Designing a minibinder for dynein light chain roadblock

The target is dynein light chain roadblock from Diversisporales, possibly a single domain of it.

Target sequence: MSNTEVEDTIKRLSANKYVQAVLIVNKEGQTIKSTLDESLSKKYSDLITKLVEQTIHVIREMDDEENKTNDLSFLRVRTKKHEILVAPDTDYLLIVIQDPEKS

Starting binder: MTIIVDGKEYKLIYVFLDENGNPILYVYEDEDENGNPVLRFRDANGKEYTVQEALDYLDEKLPDDPEITLEAYVLFAFIVFRFFIKAEKKKQQ

Folding the sequences together gives this model.
Amino acid sequence: MSNTEVEDTIKRLSANKYVQAVLIVNKEGQTIKSTLDESLSKKYSDLITKLVEQTIHVIREMDDEENKTNDLSFLRVRTKKHEILVAPDTDYLLIVIQDPEKS
Amino acid sequence: MTIIVDGKEYKLIYVFLDENGNPILYVYEDEDENGNPVLRFRDANGKEYTVQEALDYLDEKLPDDPEITLEAYVLFAFIVFRFFIKAEKKKQQ
């Protein structure tokens, strides 16, 4: 698996007609890769990292005290303007912003 | 969980499904000739695909509906990225 294959895969995701932005963010909230300018990248990385942290907290609090084993596997947020898709794990987030009404 | 390919057992990473729940693409871990981890992509008929061919195949098999297909593309891209990081860490050890 080469860095070129990763780059090509991200490029194809970014070229999808519904996709407005793609970001990869590390566990510290730092932007690793982004299709957006630096200021938007920082803003979205900070905001989405906090959203994911809070979502995980909610999921853990919804479990009973003795069986807190659930975890976040995928997050989809639909707004009036767009949809936010997040694939998370302990080390990274892949964030995609898409407009389902755009063609 | 594992998949059997040509009588050998491999670690299954993910299975992509069509809109009816039928498996269309299996993603599993293998090793190259040097023992480095590699991703393999195989359809339900046993045909193997490269990374980019697998994306082409998903694009062909999934409907043109962003609620269904974009999630699959995001997960595919994340699997490829995470596996690259795993493979890079092994090279440094």

All structures and outcomes here are computed predictions, untested by experiment.

Q: Binder Glu67 forms a salt bridge with the target's Arg78, and binder Tyr73 grazes its Leu13 and Asn16. What do Glu67Asp and Tyr73Gln do together?

A: The variant outperforms the starting design in silico and becomes the best design so far. Asp67 pairs with both Arg76 and Arg78 of the target, while Gln73 hydrogen bonds to its Asn16. Either added polar contact could explain the gain.

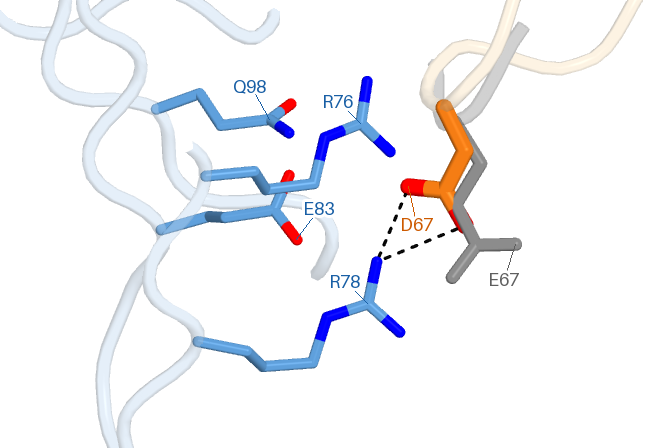
Glu67Asp near target Arg76 and Arg78, with the old side chain gray, the new one orange and target residues blue. Each close-up shows one of several predicted models, with close polar atoms joined by dashes; the text follows the consensus of the predictions, so the two can differ.

Q: Binder Arg82 pairs with target Asp89 and Asp91, Phe84 covers the target's N-terminus, and Ile85 brushes its Tyr92. How does a variant with Arg82Lys, Phe84Tyr and Ile85Gln compare?

A: Predicted binding is essentially unchanged, so the mutations are not kept. Lys82 bridges only to target Asp89, Tyr84 touches less of the N-terminus, and Gln85 rests against target Tyr92. Losses and gains may cancel.

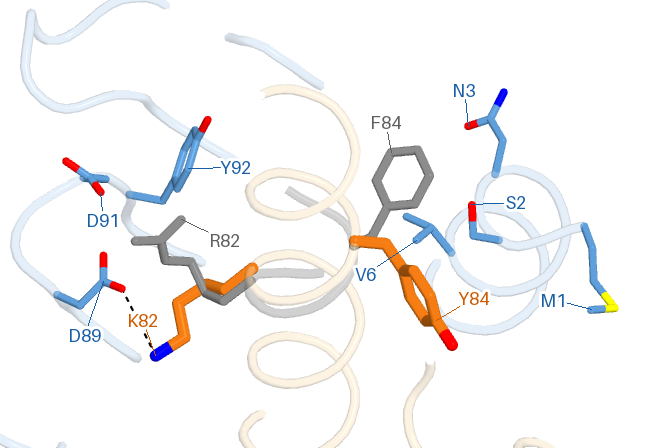
Phe84Tyr and Arg82Lys with target Ser2, Val6, Asp89 and Asp91.

Q: Binder Phe78 lies among target Ala87, Pro88, Asp89, Tyr92, Leu93 and Leu94, while Phe83 skims target Met1. What follows from Phe78Pro and Phe83Met?

A: The pair is predicted to weaken binding and is dropped. Met83 settles against target Met1, but Pro78 retains only Asp89 and Leu94 from the old pocket. Proline probably leaves space unfilled and strains the binder's second helix.

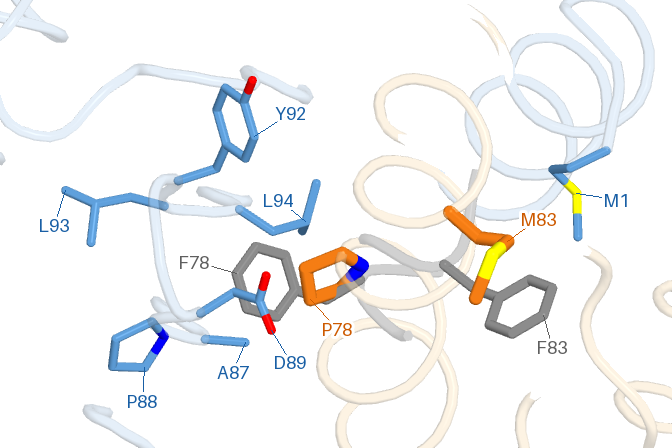
Phe78Pro and Phe83Met with target Met1, Asp89, Tyr92 and Leu94.

Q: Binder Asp67 pairs with target Arg76 and Arg78, and Ala77 lightly contacts target Thr9, Ile10, Leu13 and Leu94. What happens with Asp67Tyr and Ala77Met?

A: This variant underperforms badly in silico and is set aside. Tyr67 hydrogen bonds to target Arg78 and Glu101 but cannot form salt bridges. Met77 presses more closely on the same neighbors, while binder Val74 loses target Leu94. Lost charge and crowding are both plausible causes.

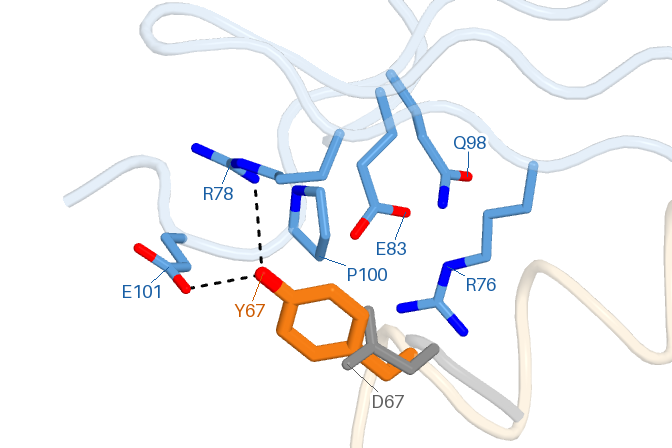
Asp67Tyr beside target Arg76, Arg78 and Glu101.

Q: Binder Asp67 faces the target's arginines, Phe81 sits against its Val6, Ile24 and Tyr92, and Phe83 grazes its Met1. What about Asp67Glu, Phe81Asp and Phe83Asp?

A: They are predicted to impair binding severely and are discarded. No reliable bound structure emerges. Since the starting design tolerates Glu67, suspicion falls on the aspartates, especially the charge placed in a hydrophobic patch at position 81.

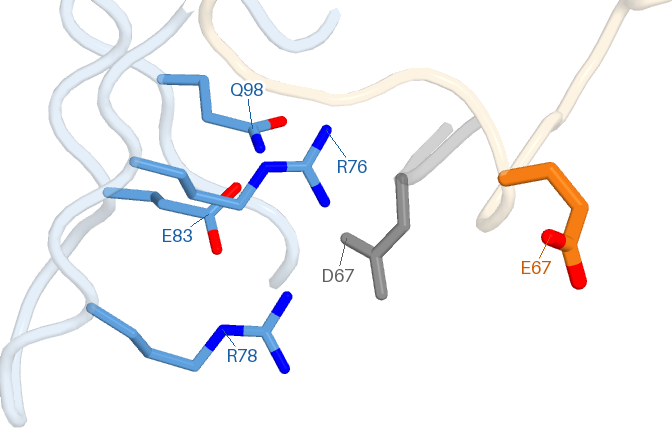
Asp67Glu, overlaid on the earlier design's pose, near target Arg76 and Arg78.

Q: Binder Asp67 supplies salt bridges, and Phe78 and Phe81 flank target Tyr92. How do Asp67Leu, Phe78His and Phe81Gln fare?

A: In silico, the variant greatly underperforms the best design so far, which stands. Leu67 forfeits the salt bridges. His78 hydrogen bonds to the backbone of target Pro88 but loses Leu94, and neither it nor Gln81 reaches target Tyr92. One hydrogen bond probably cannot repay the lost charge pairing and hydrophobic burial.

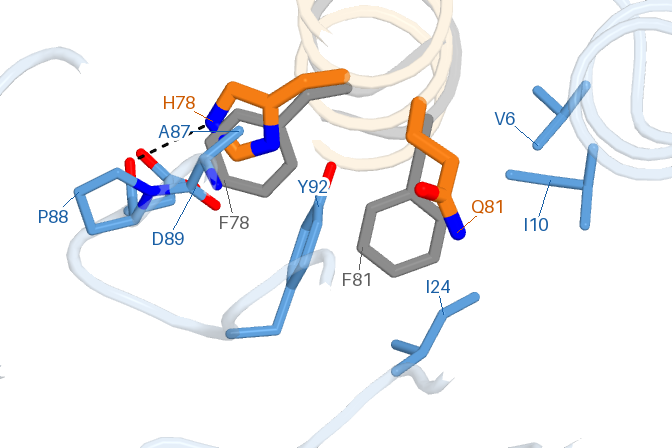
Phe78His and Phe81Gln with target Val6, Ile24, Pro88 and Tyr92.

Q: Binder Val38 has no stable target contact, Asp59 pairs with target Arg12, and Phe84 covers target Met1, Ser2, Asn3 and Val6. What comes of Val38Ala, Asp59Leu and Phe84Tyr?

A: Together they are predicted to strengthen binding, and all are carried forward. Ala38 makes no steady contact, Leu59 gives up the salt bridge, and Tyr84 keeps the same neighbors. Those contacts do not explain the gain, though new hydrogen bonds from binder Gln52 to target Glu5 and binder Gln73 to the target's Arg12 backbone may help.

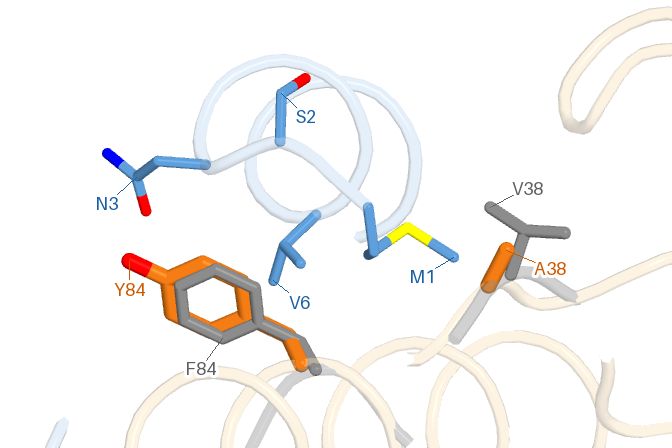
Phe84Tyr and Val38Ala with target Met1, Ser2, Asn3 and Val6.

Q: Binder Asp56 pairs with target Arg12, and Glu71 pairs with target Arg76 while touching Phe74 beside it. What is the effect of Asp56Leu and Glu71Asn?

A: The mutations are predicted to weaken binding sharply, so neither stays. Both new side chains make only glancing contacts. Removing the acidic partners of two target arginines is the likely cost.

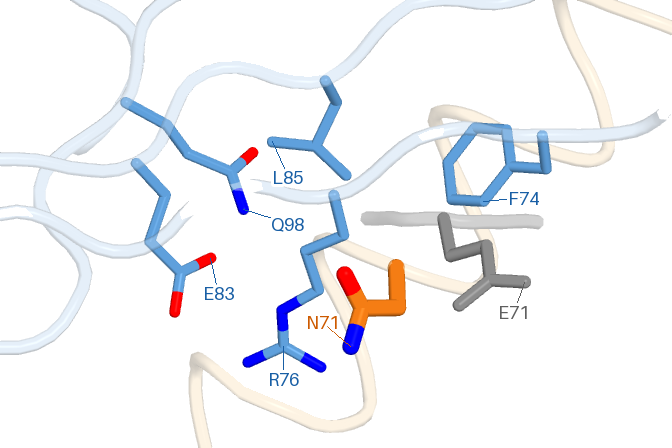
Glu71Asn near target Phe74 and Arg76.

Q: Binder Leu70 touches target Val19, Leu85 and Gln98, Glu71 pairs with target Arg76, and Val74 meets target Phe74, Leu94 and Val96. Where do Leu70Glu, Glu71Asp and Val74Ala lead?

A: The variant heavily underperforms in silico and is dropped. Its placement on the target is too uncertain to read contacts. Adding charge and removing bulk probably spoil the hydrophobic fit against the target's sheet.

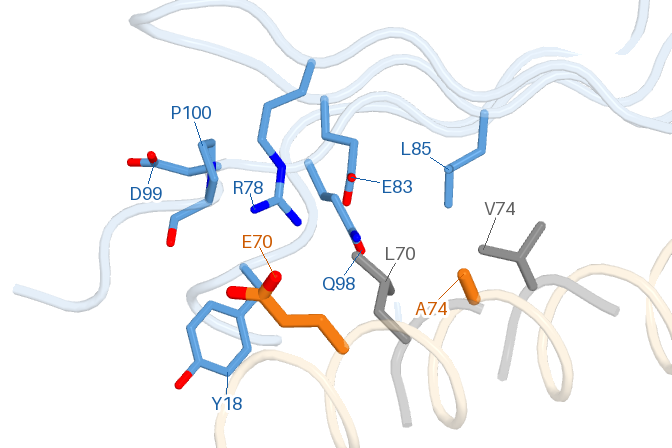
Leu70Glu and Val74Ala near target Tyr18, Leu85 and Gln98.

Q: Binder Gln73 hydrogen bonds to target Asn16 and the Arg12 backbone, and Phe78 occupies the pocket by target Tyr92. What do Gln73Tyr and Phe78Tyr do?

A: They are predicted to impair binding greatly and are not kept. Tyr73 bonds to the target's backbone but loses Asn16. Tyr78 bonds to target Asp89 and the Pro88 backbone but loses Tyr92 and Leu93. As with histidine, a polar group may shift this ring out of its hydrophobic seat, though either mutation could be responsible.

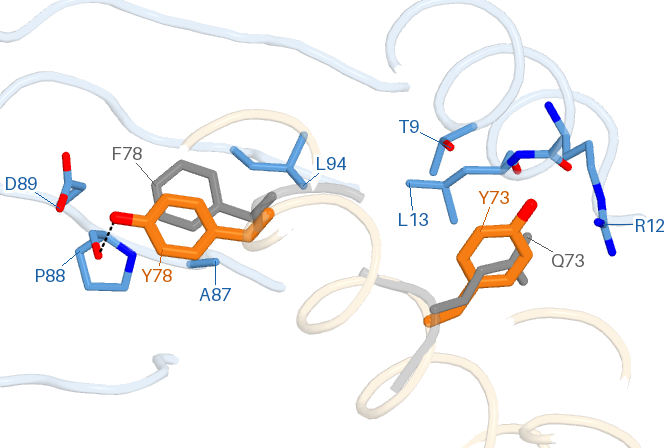
Phe78Tyr and Gln73Tyr with target Arg12, Leu13, Pro88 and Asp89.

Q: Binder Pro23 sits in a loop without steady target contact, and Gln52 hydrogen bonds to target Glu5, Thr9 and Arg12. How do Pro23Ile and Gln52Leu compare?

A: The best design so far outperforms this variant in silico and remains in place. Ile23 gains no stable contact, and Leu52 merely leans on target Asp8. This polar face of the target's helix probably favors an amide that can hydrogen bond.

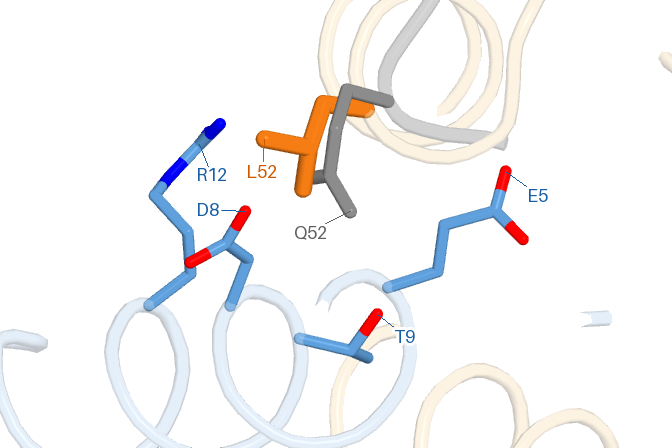
Gln52Leu beside target Glu5, Asp8, Thr9 and Arg12.

Q: Binder Glu71 pairs with target Arg76, and Tyr84 covers the target's N-terminus. What happens with Glu71Gln and Tyr84Phe?

A: The pair is predicted to weaken binding and is left behind. Phe84 keeps the same neighbors, whereas Gln71 hardly reaches target Arg76. As with asparagine, the missing charge is a likely cause, though the lost hydroxyl may also matter.

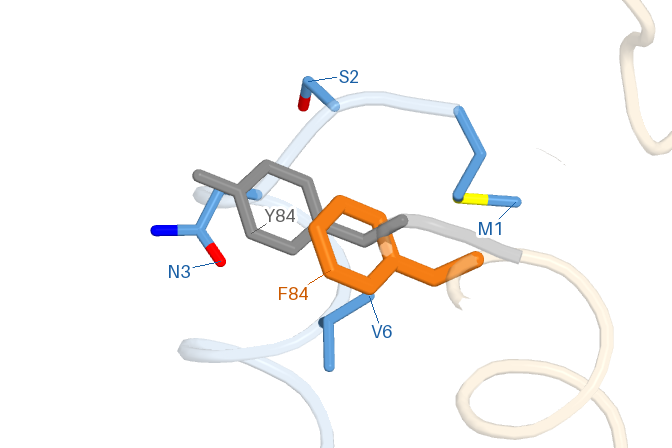
Tyr84Phe with target Met1, Ser2, Asn3 and Val6.

Q: Binder Val51 touches target Met1 and Glu5, and Tyr84 also contacts that Met1. What results from Val51Trp and Tyr84Trp?

A: The variant underperforms by a wide margin in silico and is discarded. Both tryptophans miss target Met1, and binder Gln52 loses hydrogen bonds to target Glu5, Thr9 and Arg12. The bulky rings may push the target's first helix out of position.

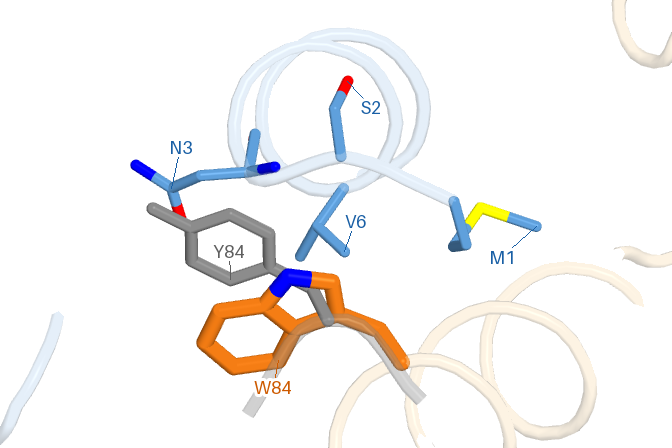
Tyr84Trp with target Met1, Ser2, Asn3 and Val6.

Q: Binder Phe83 rests on target Met1, and Ile85 on target Tyr92. How do Phe83Met and Ile85Gln fare together?

A: They are predicted to improve binding, making this the best design so far. Met83 keeps its contact, and Gln85 adds a hydrogen bond to target Tyr92. Binder Tyr84 now bonds to target Asn3, and binder Pro37 forms a backbone hydrogen bond with target Met1. These bonds may explain the gain, and other mutations may have masked any benefit in earlier variants.

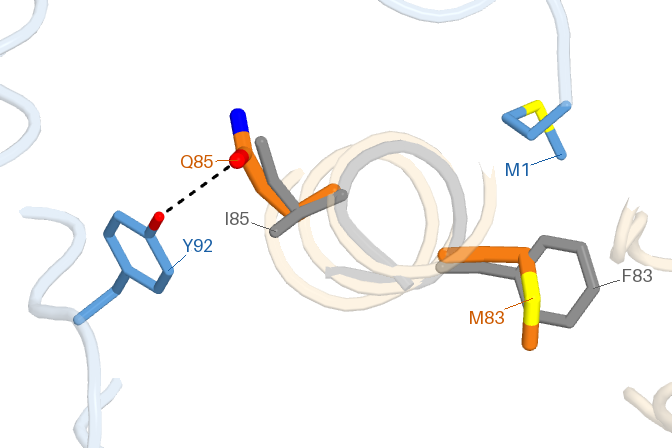
Ile85Gln and Phe83Met with target Met1 and Tyr92.

Q: Binder Leu39 lies against target Met1, which binder Ala87 only brushes. What do Leu39Val and Ala87Leu change?

A: This variant underperforms in silico, so it is dropped. Val39 still touches target Met1 and Leu87 still only brushes it, but binder Pro37 and Met83 lose their hold on it. The target's N-terminus probably sits less snugly.

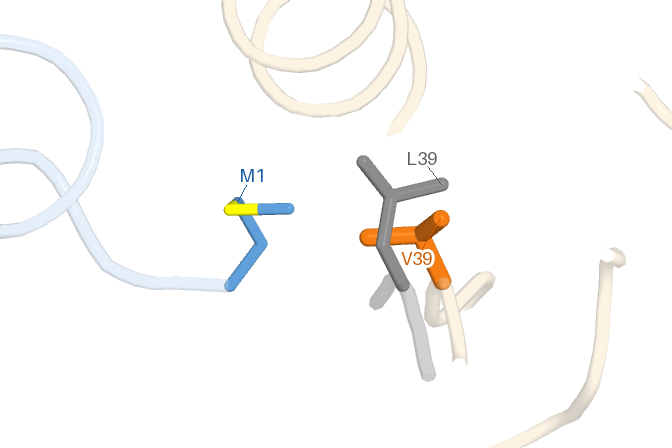
Leu39Val beside target Met1.

Q: Binder Ala38 skims target Met1, and Val80 contacts target Met1, Val6 and Thr9. What follows from Ala38Met and Val80Leu?

A: They are predicted to impair binding and are not adopted. Met38 adds no firm contact, Leu80 loses target Val6, and binder Tyr84 loses its bond to target Asn3. Leucine may be too large here.

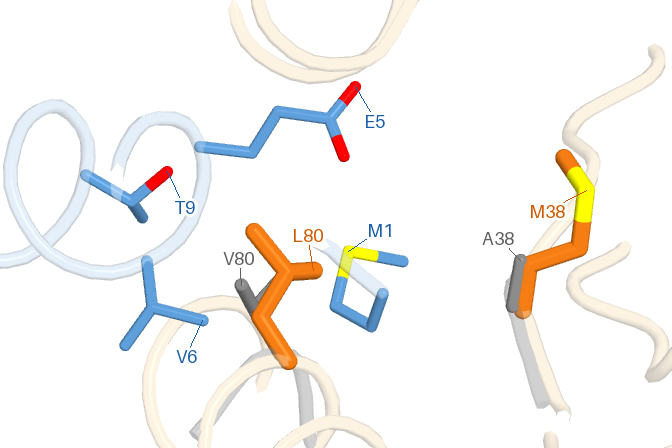
Val80Leu and Ala38Met with target Met1, Val6 and Thr9.

The overall best design carries Val38Ala, Asp59Leu, Glu67Asp, Tyr73Gln, Phe83Met, Phe84Tyr and Ile85Gln. It far outperforms the start in silico, with a confidently predicted interface.

Final binder: MTIIVDGKEYKLIYVFLDENGNPILYVYEDEDENGNPALRFRDANGKEYTVQEALDYLLEKLPDDPDITLEAQVLFAFIVFRMYQKAEKKKQQ

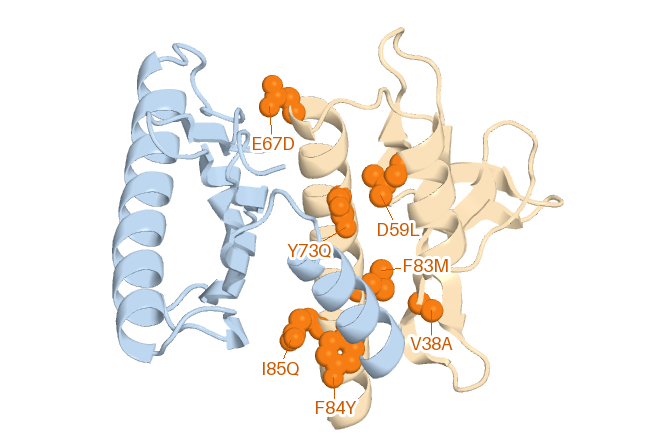
The final complex, with the target pale blue, the binder pale orange and mutated side chains as orange spheres.

Because mutations came in groups, individual preferences are inferred. The predictions favor a hydrophobic face on the binder's second helix, with Leu70, Val74, Phe78 and Phe81 against the target's sheet and Tyr92. They favor acidic binder residues at 56, 67 and 71 for target Arg12, Arg78 and Arg76, and binder Arg82 for target Asp89 and Asp91. Glutamines at binder positions 52, 73 and 85 supply hydrogen bonds, while binder Leu39, Val80, Met83 and Tyr84 cradle the target's N-terminus.

The predictions argue against proline or polar groups at binder position 78, charge at 70 or 81, neutralizing those acidic residues, and extra bulk at 51, 77, 80 or 84.